Student: The target is a bacterial anti-sigma factor antagonist: MEINKAISNQNVIITLKGRLDTMTAPQLDDEAKSIDFDEVETVTLNLKDLEYISSSGLRVILALYKNLKSKGGNLKIVNVSNTIMELFSMTGMADYLDIKQG

The starting binder is a nanobody: EVQLVESGGGLVQPGGSLTLSCAASGFTINNVVMAWYRQAPGKKRELVAGIDNEELISYMDSVKGRFTISRDNAKNSVYLQMNSLRAEDTAVYYCAALVLLRRLTLYWGQGTLVTVSS

Computed backbone of the complex, before any changes:
Amino acid sequence: MEINKAISNQNVIITLKGRLDTMTAPQLDDEAKSIDFDEVETVTLNLKDLEYISSSGLRVILALYKNLKSKGGNLKIVNVSNTIMELFSMTGMADYLDIKQG
Amino acid sequence: EVQLVESGGGLVQPGGSLTLSCAASGFTINNVVMAWYRQAPGKKRELVAGIDNEELISYMDSVKGRFTISRDNAKNSVYLQMNSLRAEDTAVYYCAALVLLRRLTLYWGQGTLVTVSS
């Protein structure tokens, strides 16, 4: 899985390519832990090229959401494919995450 | 070939209970997100309950506290326990799975009819 992180002022854009599964979830978790949540307003996950998310990947996204919210920040998820959107829906994540299909 | 086969539907009185079963073949459910949907006459298909491989479970608001989704990896099966059934629960219930073979694909069962009527 490829992860690209771009930082501008109080905004972080994380772009994921490939599969976010049990084998690759720790890679995203490490990137998320390097974020200074006291200085970040918004983290945007760009999932345009993401092919799959496992339950392990979902838990990392949840942890990121929780950390941002506890510091007054926001998590946005953009460019979600129809099948990945269905996965978010089936797991109840679509009810409280800010997700845009794209 | 991926197949999902639902069973357990039928006619039941209001306040009654039913257990729906979904037997999967062509893949193992161990690492697959599974769900139950339903479609009442004249309405859109709606998500009832979902379950992942690690106990992340979701329910639509109207069934919380009455319905329970569960999985049995050894039997490659998913269940929906429906209690305190109401007339508005009348629908065809579908088992669904997001399976990664060549690409992530949503598969559906044939459906099982649940009728809640006096």

Where do they meet?

Tutor: On a mostly helical patch. Numbering each chain sequentially, the target offers nonpolar Leu58, Leu87, Met90 and Met93, along with Arg19, Tyr52, Ser55, Arg59, Glu86 and Thr91. All three binder CDR loops take part, as do framework residues Tyr37 and Leu47. All structures and binding effects here are computed, not measured.

Student: What does p.Val33Ala do in CDR1?

Tutor: The modelled interaction gets weaker. Val33 rests against target Leu87, Met90 and Thr91, while the alanine candidate has no reliable pose. Losing two methyl groups probably leaves that patch underfilled.

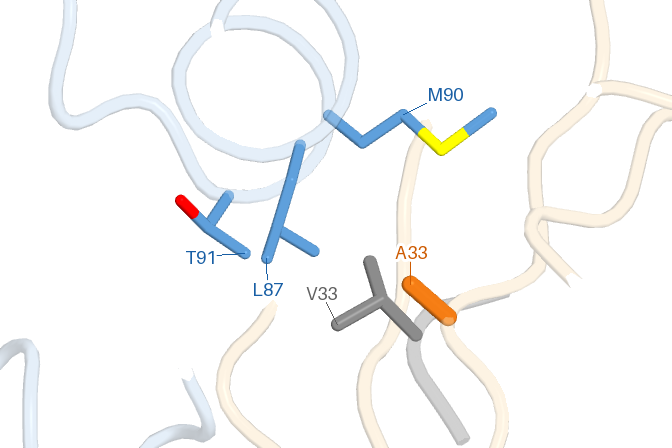
The p.Val33Ala swap, old side chain gray and new orange, with target Leu87, Met90 and Thr91 in blue. Dashes in these pictures mark polar contacts in a single prediction; only those that persist from model to model count as bonds in the text.

Student: And p.Glu54Tyr in CDR2 with p.Leu98Tyr in CDR3?

Tutor: The pair is predicted to be harmful. Glu54 forms a salt bridge with target Arg59, and Leu98 lies against target Glu86, Leu87 and Met90. The candidate's placement is uncertain; lost charge or added bulk could be responsible.

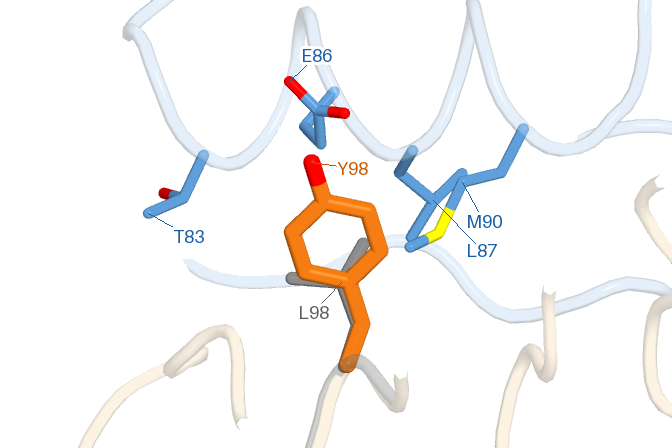
The p.Leu98Tyr swap, overlaid on the earlier pose, with target Glu86, Leu87 and Met90.

Student: What about p.Leu56Ser in CDR2?

Tutor: It weakens the modelled interaction. Binder Leu56 leans on target Leu58, a nonpolar contact that small, polar serine probably cannot replace, though no dependable pose emerges.

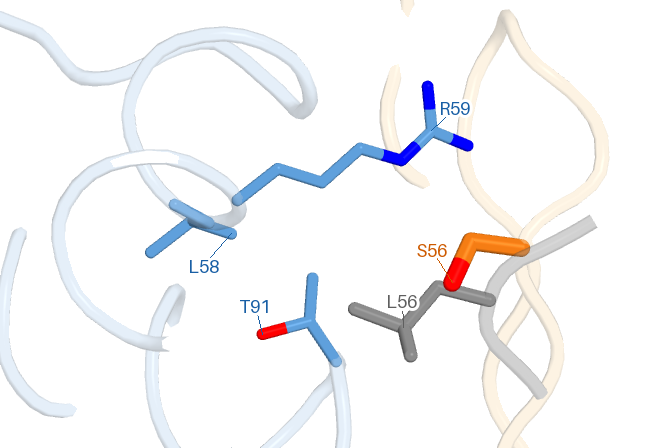
The p.Leu56Ser swap with target Leu58, Arg59 and Thr91.

Student: And p.Leu104Ile in CDR3?

Tutor: This is predicted to be harmful. Leu104 sits against target Tyr52 and Thr83; isoleucine's contacts are unresolved. The two are equal in size but branch differently, suggesting that shape matters here.

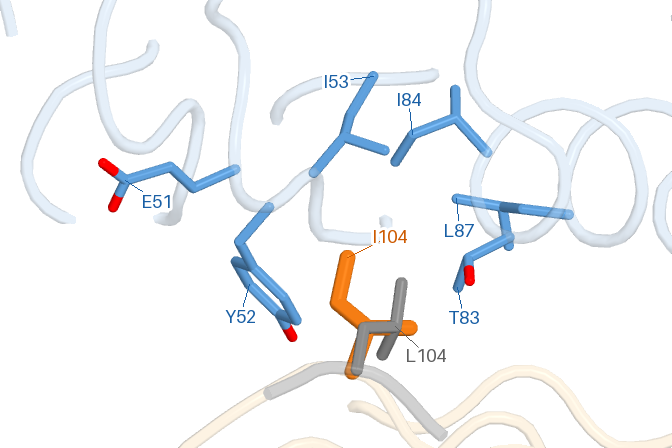
The p.Leu104Ile swap with target Tyr52, Thr83 and Ile84.

Student: How about p.Leu56Tyr in CDR2 with p.Thr105Ser in CDR3?

Tutor: The modelled interaction gets much stronger, and both swaps enter the running best. Where leucine meets only target Leu58, Tyr56 also reaches Ser55, Thr91 and Met93 and hydrogen-bonds to the Arg59 backbone. Ser105 just grazes target Thr83, where threonine has no steady contact. Tyrosine's broad ring and hydroxyl offer a plausible explanation, but neither swap is tested alone.

Elsewhere, binder Leu47 gains target Ser89 and binder Leu100 gains target Arg19. Binder Asp52 and Leu106 lose their packing against target Ser55 and Glu86, respectively.

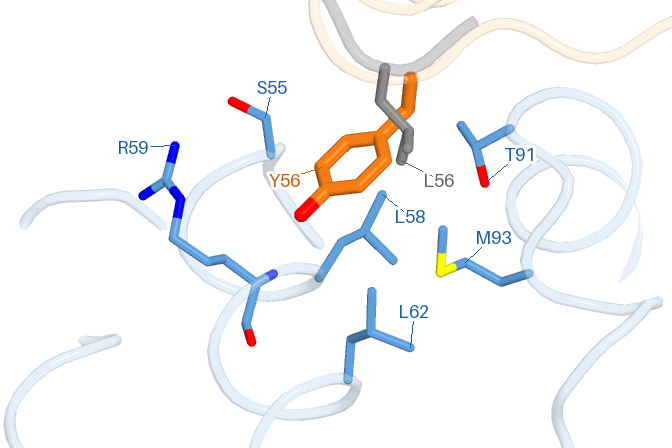
The p.Leu56Tyr swap with target Ser55, Leu58, Arg59, Thr91 and Met93.

Student: From there, what about p.Ile51Leu in CDR2 with p.Leu106Asn in CDR3?

Tutor: They are predicted to be very harmful, and leave no trustworthy pose. Ile51 only brushes target Met90, and Leu106 target Glu86 and Met90. Such light contacts do not explain so large a loss.

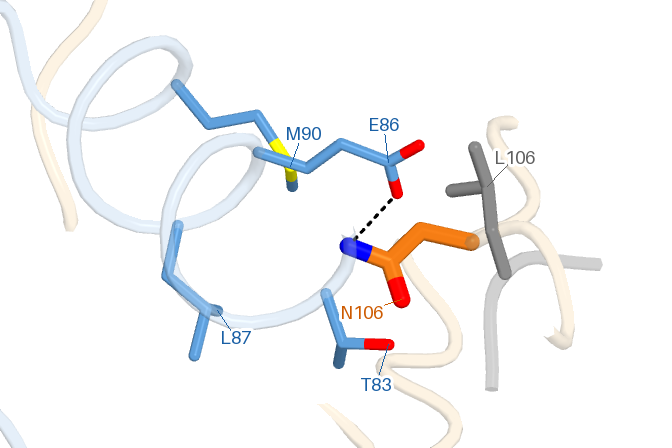
The p.Leu106Asn swap with target Glu86 and Met90.

Student: And p.Ser58Gly in CDR2?

Tutor: The modelled interaction becomes far weaker. Binder Ser58 hydrogen-bonds to the target backbone at Ser89 and Met90. Glycine has no hydroxyl and adds flexibility, either of which might explain why the candidate cannot be placed reliably.

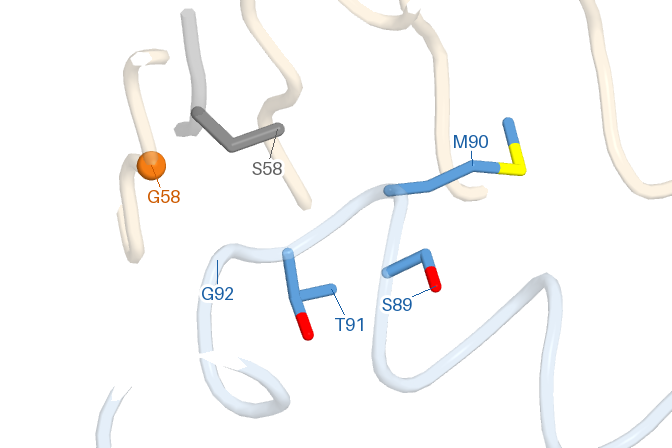
The p.Ser58Gly swap with target Ser89 and Met90.

Student: What does p.Asn53Tyr do in the same loop?

Tutor: It is predicted to be very harmful. Asn53 only skims target Ser55. A large ring may not fit there, but without a dependable pose that remains a guess.

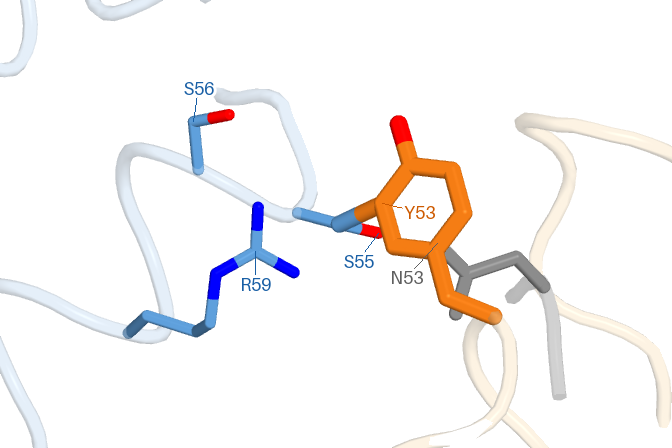
The p.Asn53Tyr swap with target Ser55, Ser56 and Arg59.

Student: And p.Arg102His with p.Leu104Thr, both in CDR3?

Tutor: Together they greatly weaken the modelled interaction, leaving the pose uncertain. Arg102 has no steady partner, whereas Leu104 covers target Tyr52 and Thr83. Threonine, like isoleucine, branches close to the backbone and may fit poorly, although histidine could contribute.

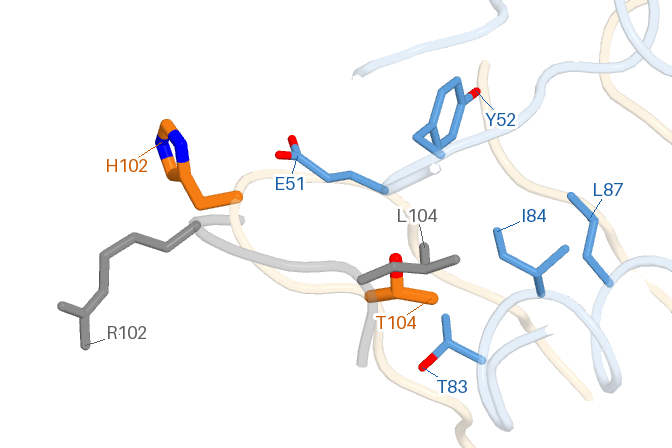
The p.Leu104Thr and p.Arg102His swaps with target Tyr52 and Thr83.

Student: How about p.Gly50Met with p.Ile51Phe in CDR2?

Tutor: A much weaker modelled interaction results, with no settled pose. Both original residues lightly touch target Met90. The extra bulk may crowd the interface or distort the binder itself.

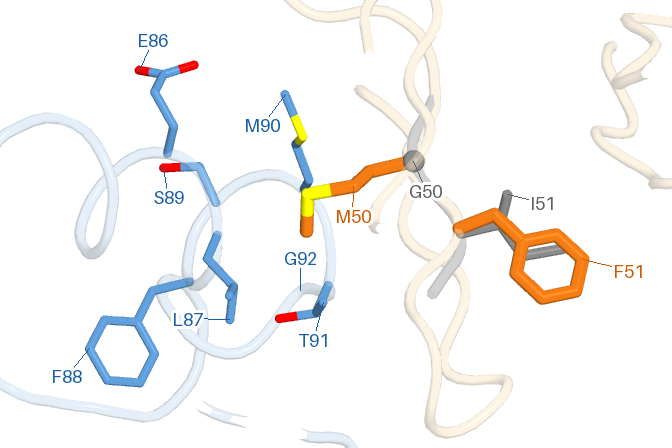
The p.Gly50Met and p.Ile51Phe swaps, overlaid on the earlier pose, with target Met90 and Thr91.

Student: And p.Asp52Leu in CDR2?

Tutor: It is predicted to be helpful and joins the running best. Binder Asp52 forms a salt bridge with target Arg59 in the starting design, but by now only rests on target Thr91. Leu52 keeps that contact and adds target Ser55. It probably fills the space better without burying an unpaired charge.

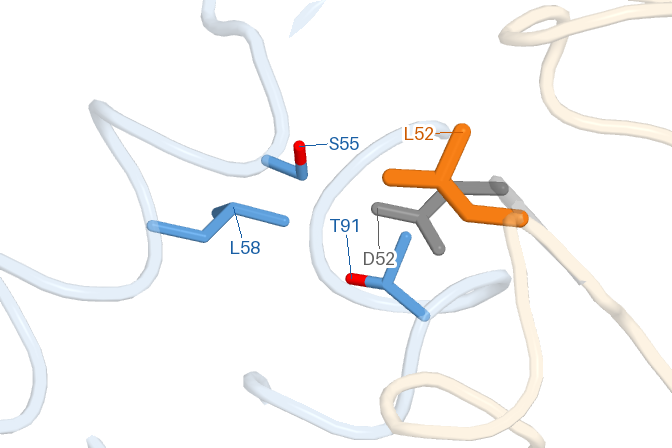
The p.Asp52Leu swap with target Ser55, Leu58 and Thr91.

Student: What about p.Asn31Asp in CDR1?

Tutor: It is predicted to be harmless, with no clear gain, so it is not kept. Asn31 grazes target Tyr52; the similarly sized aspartate grazes target Tyr52 and Ser55. Both seem peripheral.

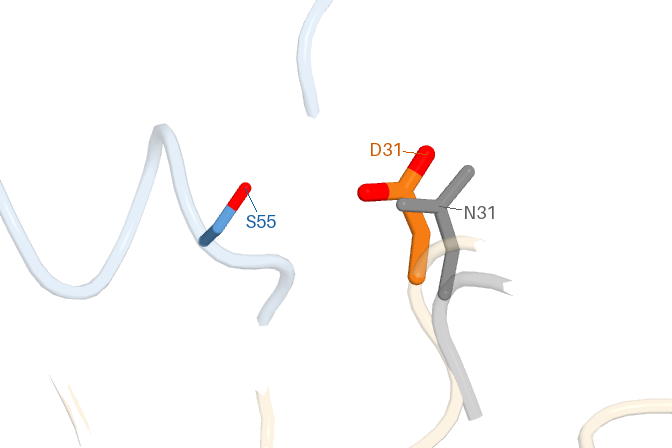
The p.Asn31Asp swap with target Ser55.

Student: And p.Glu55Trp in CDR2 with p.Leu104Asn in CDR3?

Tutor: The modelled interaction gets far weaker. Binder Glu55 has a salt bridge to target Arg59, whereas tryptophan finds no steady partner. Asn104 loses target Tyr52 and scarcely reaches Thr83. Binder Tyr56 also loses target Ser55 and its hydrogen bond to Arg59, though binder Leu100 gains target Leu87. Either swap could account for the decline.

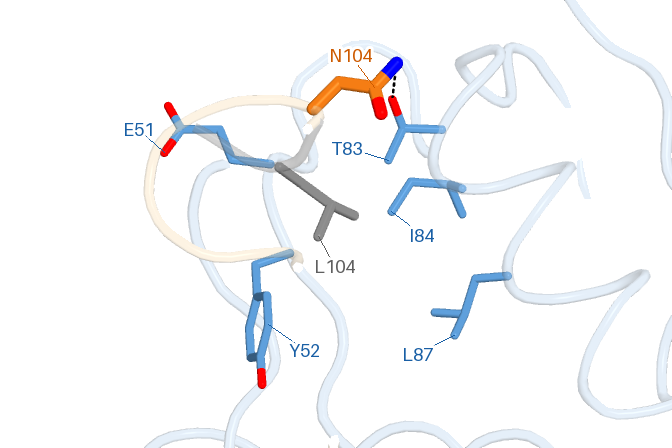
The p.Leu104Asn swap with target Tyr52 and Thr83.

Student: What does p.Leu100Gln do in CDR3?

Tutor: It weakens the modelled interaction. Leu100 lies against target Arg19 and Tyr52, while glutamine merely brushes those and Glu51. A nonpolar side chain seems better suited to the tyrosine ring and arginine's hydrocarbon stem.

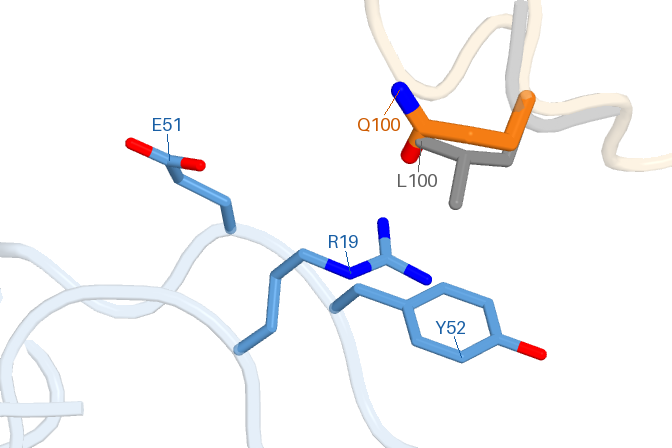
The p.Leu100Gln swap with target Arg19, Glu51 and Tyr52.

Student: How about p.Glu55Tyr in CDR2 with p.Leu98Asn in CDR3?

Tutor: The combination is predicted to be very harmful. It removes the charge that pairs with target Arg59 and puts a polar amide where leucine meets target Glu86, Leu87 and Met90. Both could matter, but the new contacts are unresolved.

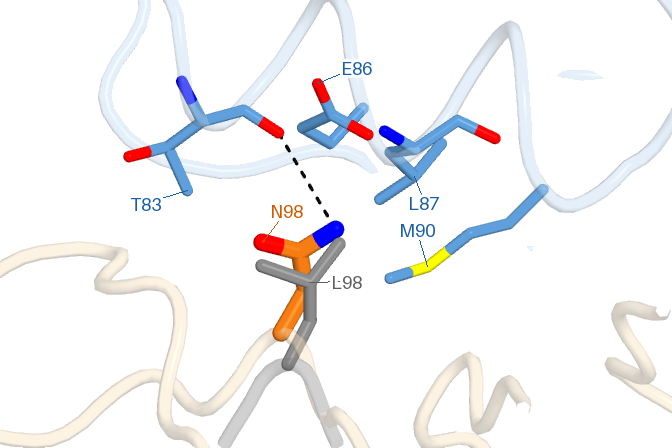
The p.Leu98Asn swap with target Glu86, Leu87 and Met90.

Student: And p.Ser58Tyr in CDR2 with p.Leu100Arg in CDR3?

Tutor: These make the modelled interaction much weaker. Tyr58 trades serine's hydrogen bonds to the target backbone for packing against target Thr91 and Gly92. Arg100 loses target Tyr52 and remains against target Arg19, bringing like charges together. Binder Tyr37 also loses its hydrogen bond to target Glu86. Repulsion and lost hydrogen bonds may both contribute.

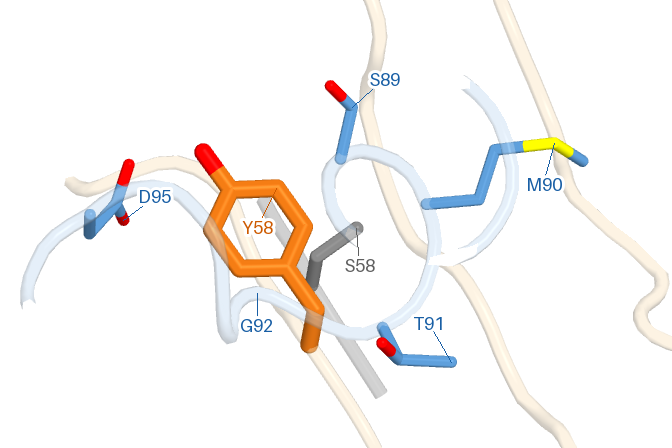
The p.Ser58Tyr swap with target Ser89, Met90, Thr91 and Gly92.

Student: What about p.Tyr56Trp in CDR2 with p.Leu106Asn in CDR3?

Tutor: They are predicted to be very harmful, with no reliable placement. Tryptophan is larger and lacks a hydroxyl, so it may not reproduce tyrosine's fit around target Leu58, Arg59 and Met93. However, Asn106, replacing a light contact with target Glu86 and Met90, also appears in an earlier weakened candidate, so tryptophan cannot be singled out.

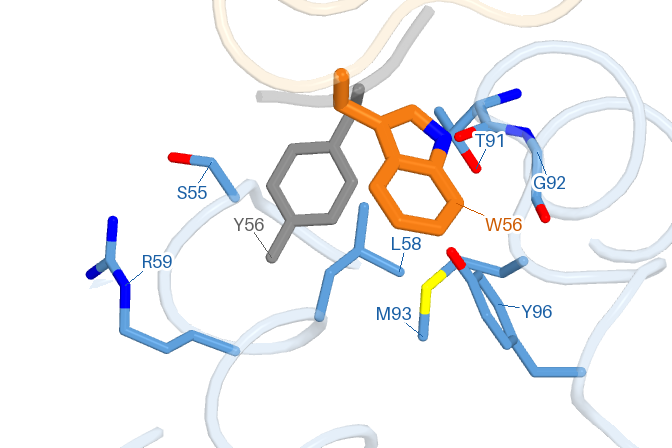
The p.Tyr56Trp swap, overlaid on the earlier pose, with target Leu58, Arg59 and Met93.

Student: And p.Leu52Met in CDR2 with p.Leu98Asn in CDR3?

Tutor: The modelled interaction weakens sharply, and the pose is uncertain. Leu52 meets target Ser55 and Thr91, and Leu98 target Glu86, Leu87 and Met90. Methionine stays nonpolar, making asparagine the likelier cause, although neither is isolated.

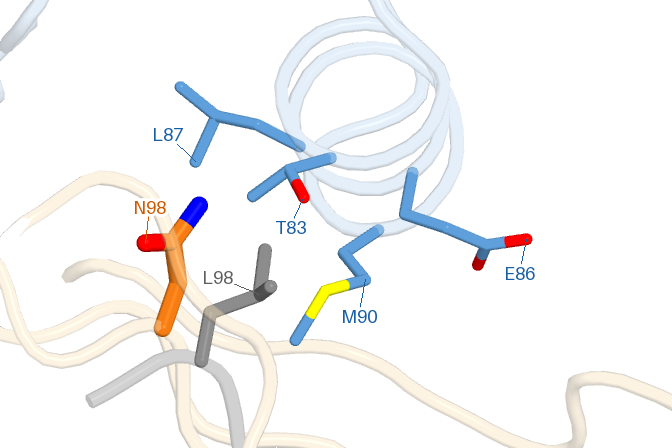
The p.Leu98Asn swap with target Thr83, Glu86, Leu87 and Met90.

Student: How about p.Ile51His with p.Asn53Pro in CDR2?

Tutor: This pair is predicted to be very harmful and yields no convincing pose. The original residues only skim target Met90 and Ser55, respectively, so contacts explain little. A more polar side chain or proline's constrained backbone might reshape the loop.

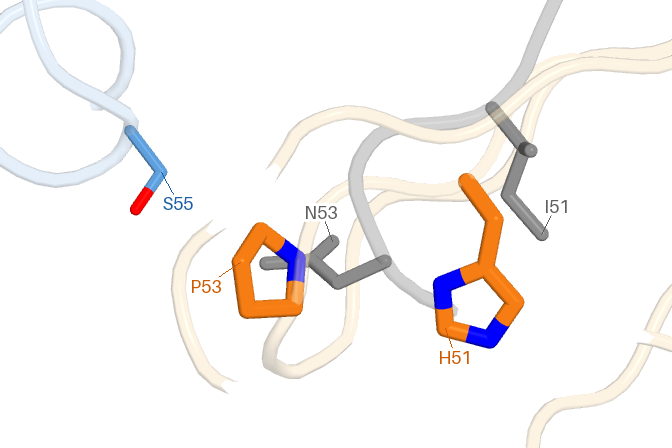
The p.Asn53Pro and p.Ile51His swaps with target Ser55.

Student: Which design comes out best overall?

Tutor: The one carrying p.Asp52Leu, p.Leu56Tyr and p.Thr105Ser. Its interface is confidently predicted, and its modelled interaction is far stronger than the starting design's.

Its sequence is: EVQLVESGGGLVQPGGSLTLSCAASGFTINNVVMAWYRQAPGKKRELVAGILNEEYISYMDSVKGRFTISRDNAKNSVYLQMNSLRAEDTAVYYCAALVLLRRLSLYWGQGTLVTVSS

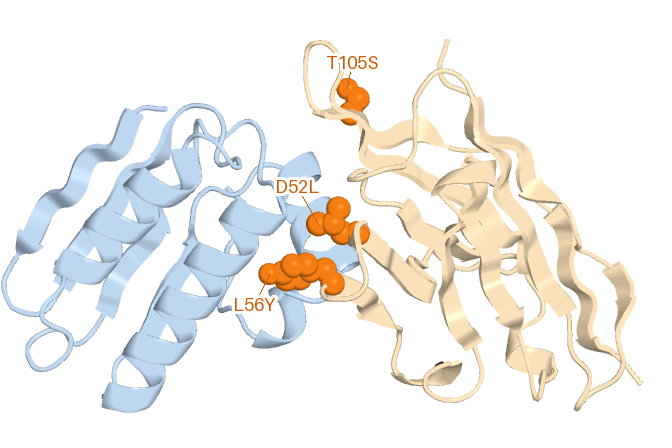
The final complex, target pale blue and binder pale orange, with side chains that differ from the start as orange spheres.

Student: So what does this target want from a binder?

Tutor: The predictions favor nonpolar cover around target Met90, supplied by binder Val33, Ala35, Leu47 and Leu98, with binder Leu100 and Leu104 against target Tyr52. In CDR2 they favor leucine over aspartate at 52, and a design with tyrosine at 56, which combines broad packing with a hydrogen bond. The favored design also has polar links from binder Ser58 to the target backbone, binder Glu55 to target Arg59, and binder Tyr37 to target Glu86.

Single swaps in the binder argue against shrinking Val33, serine at 56, glycine at 58, tyrosine at 53, glutamine at 100 and even isoleucine at 104. Paired swaps caution, less conclusively, against bulk at 50 and 51, polar residues at 98, 104 or 106, losing the charge at 55, and placing a positive charge beside target Arg19.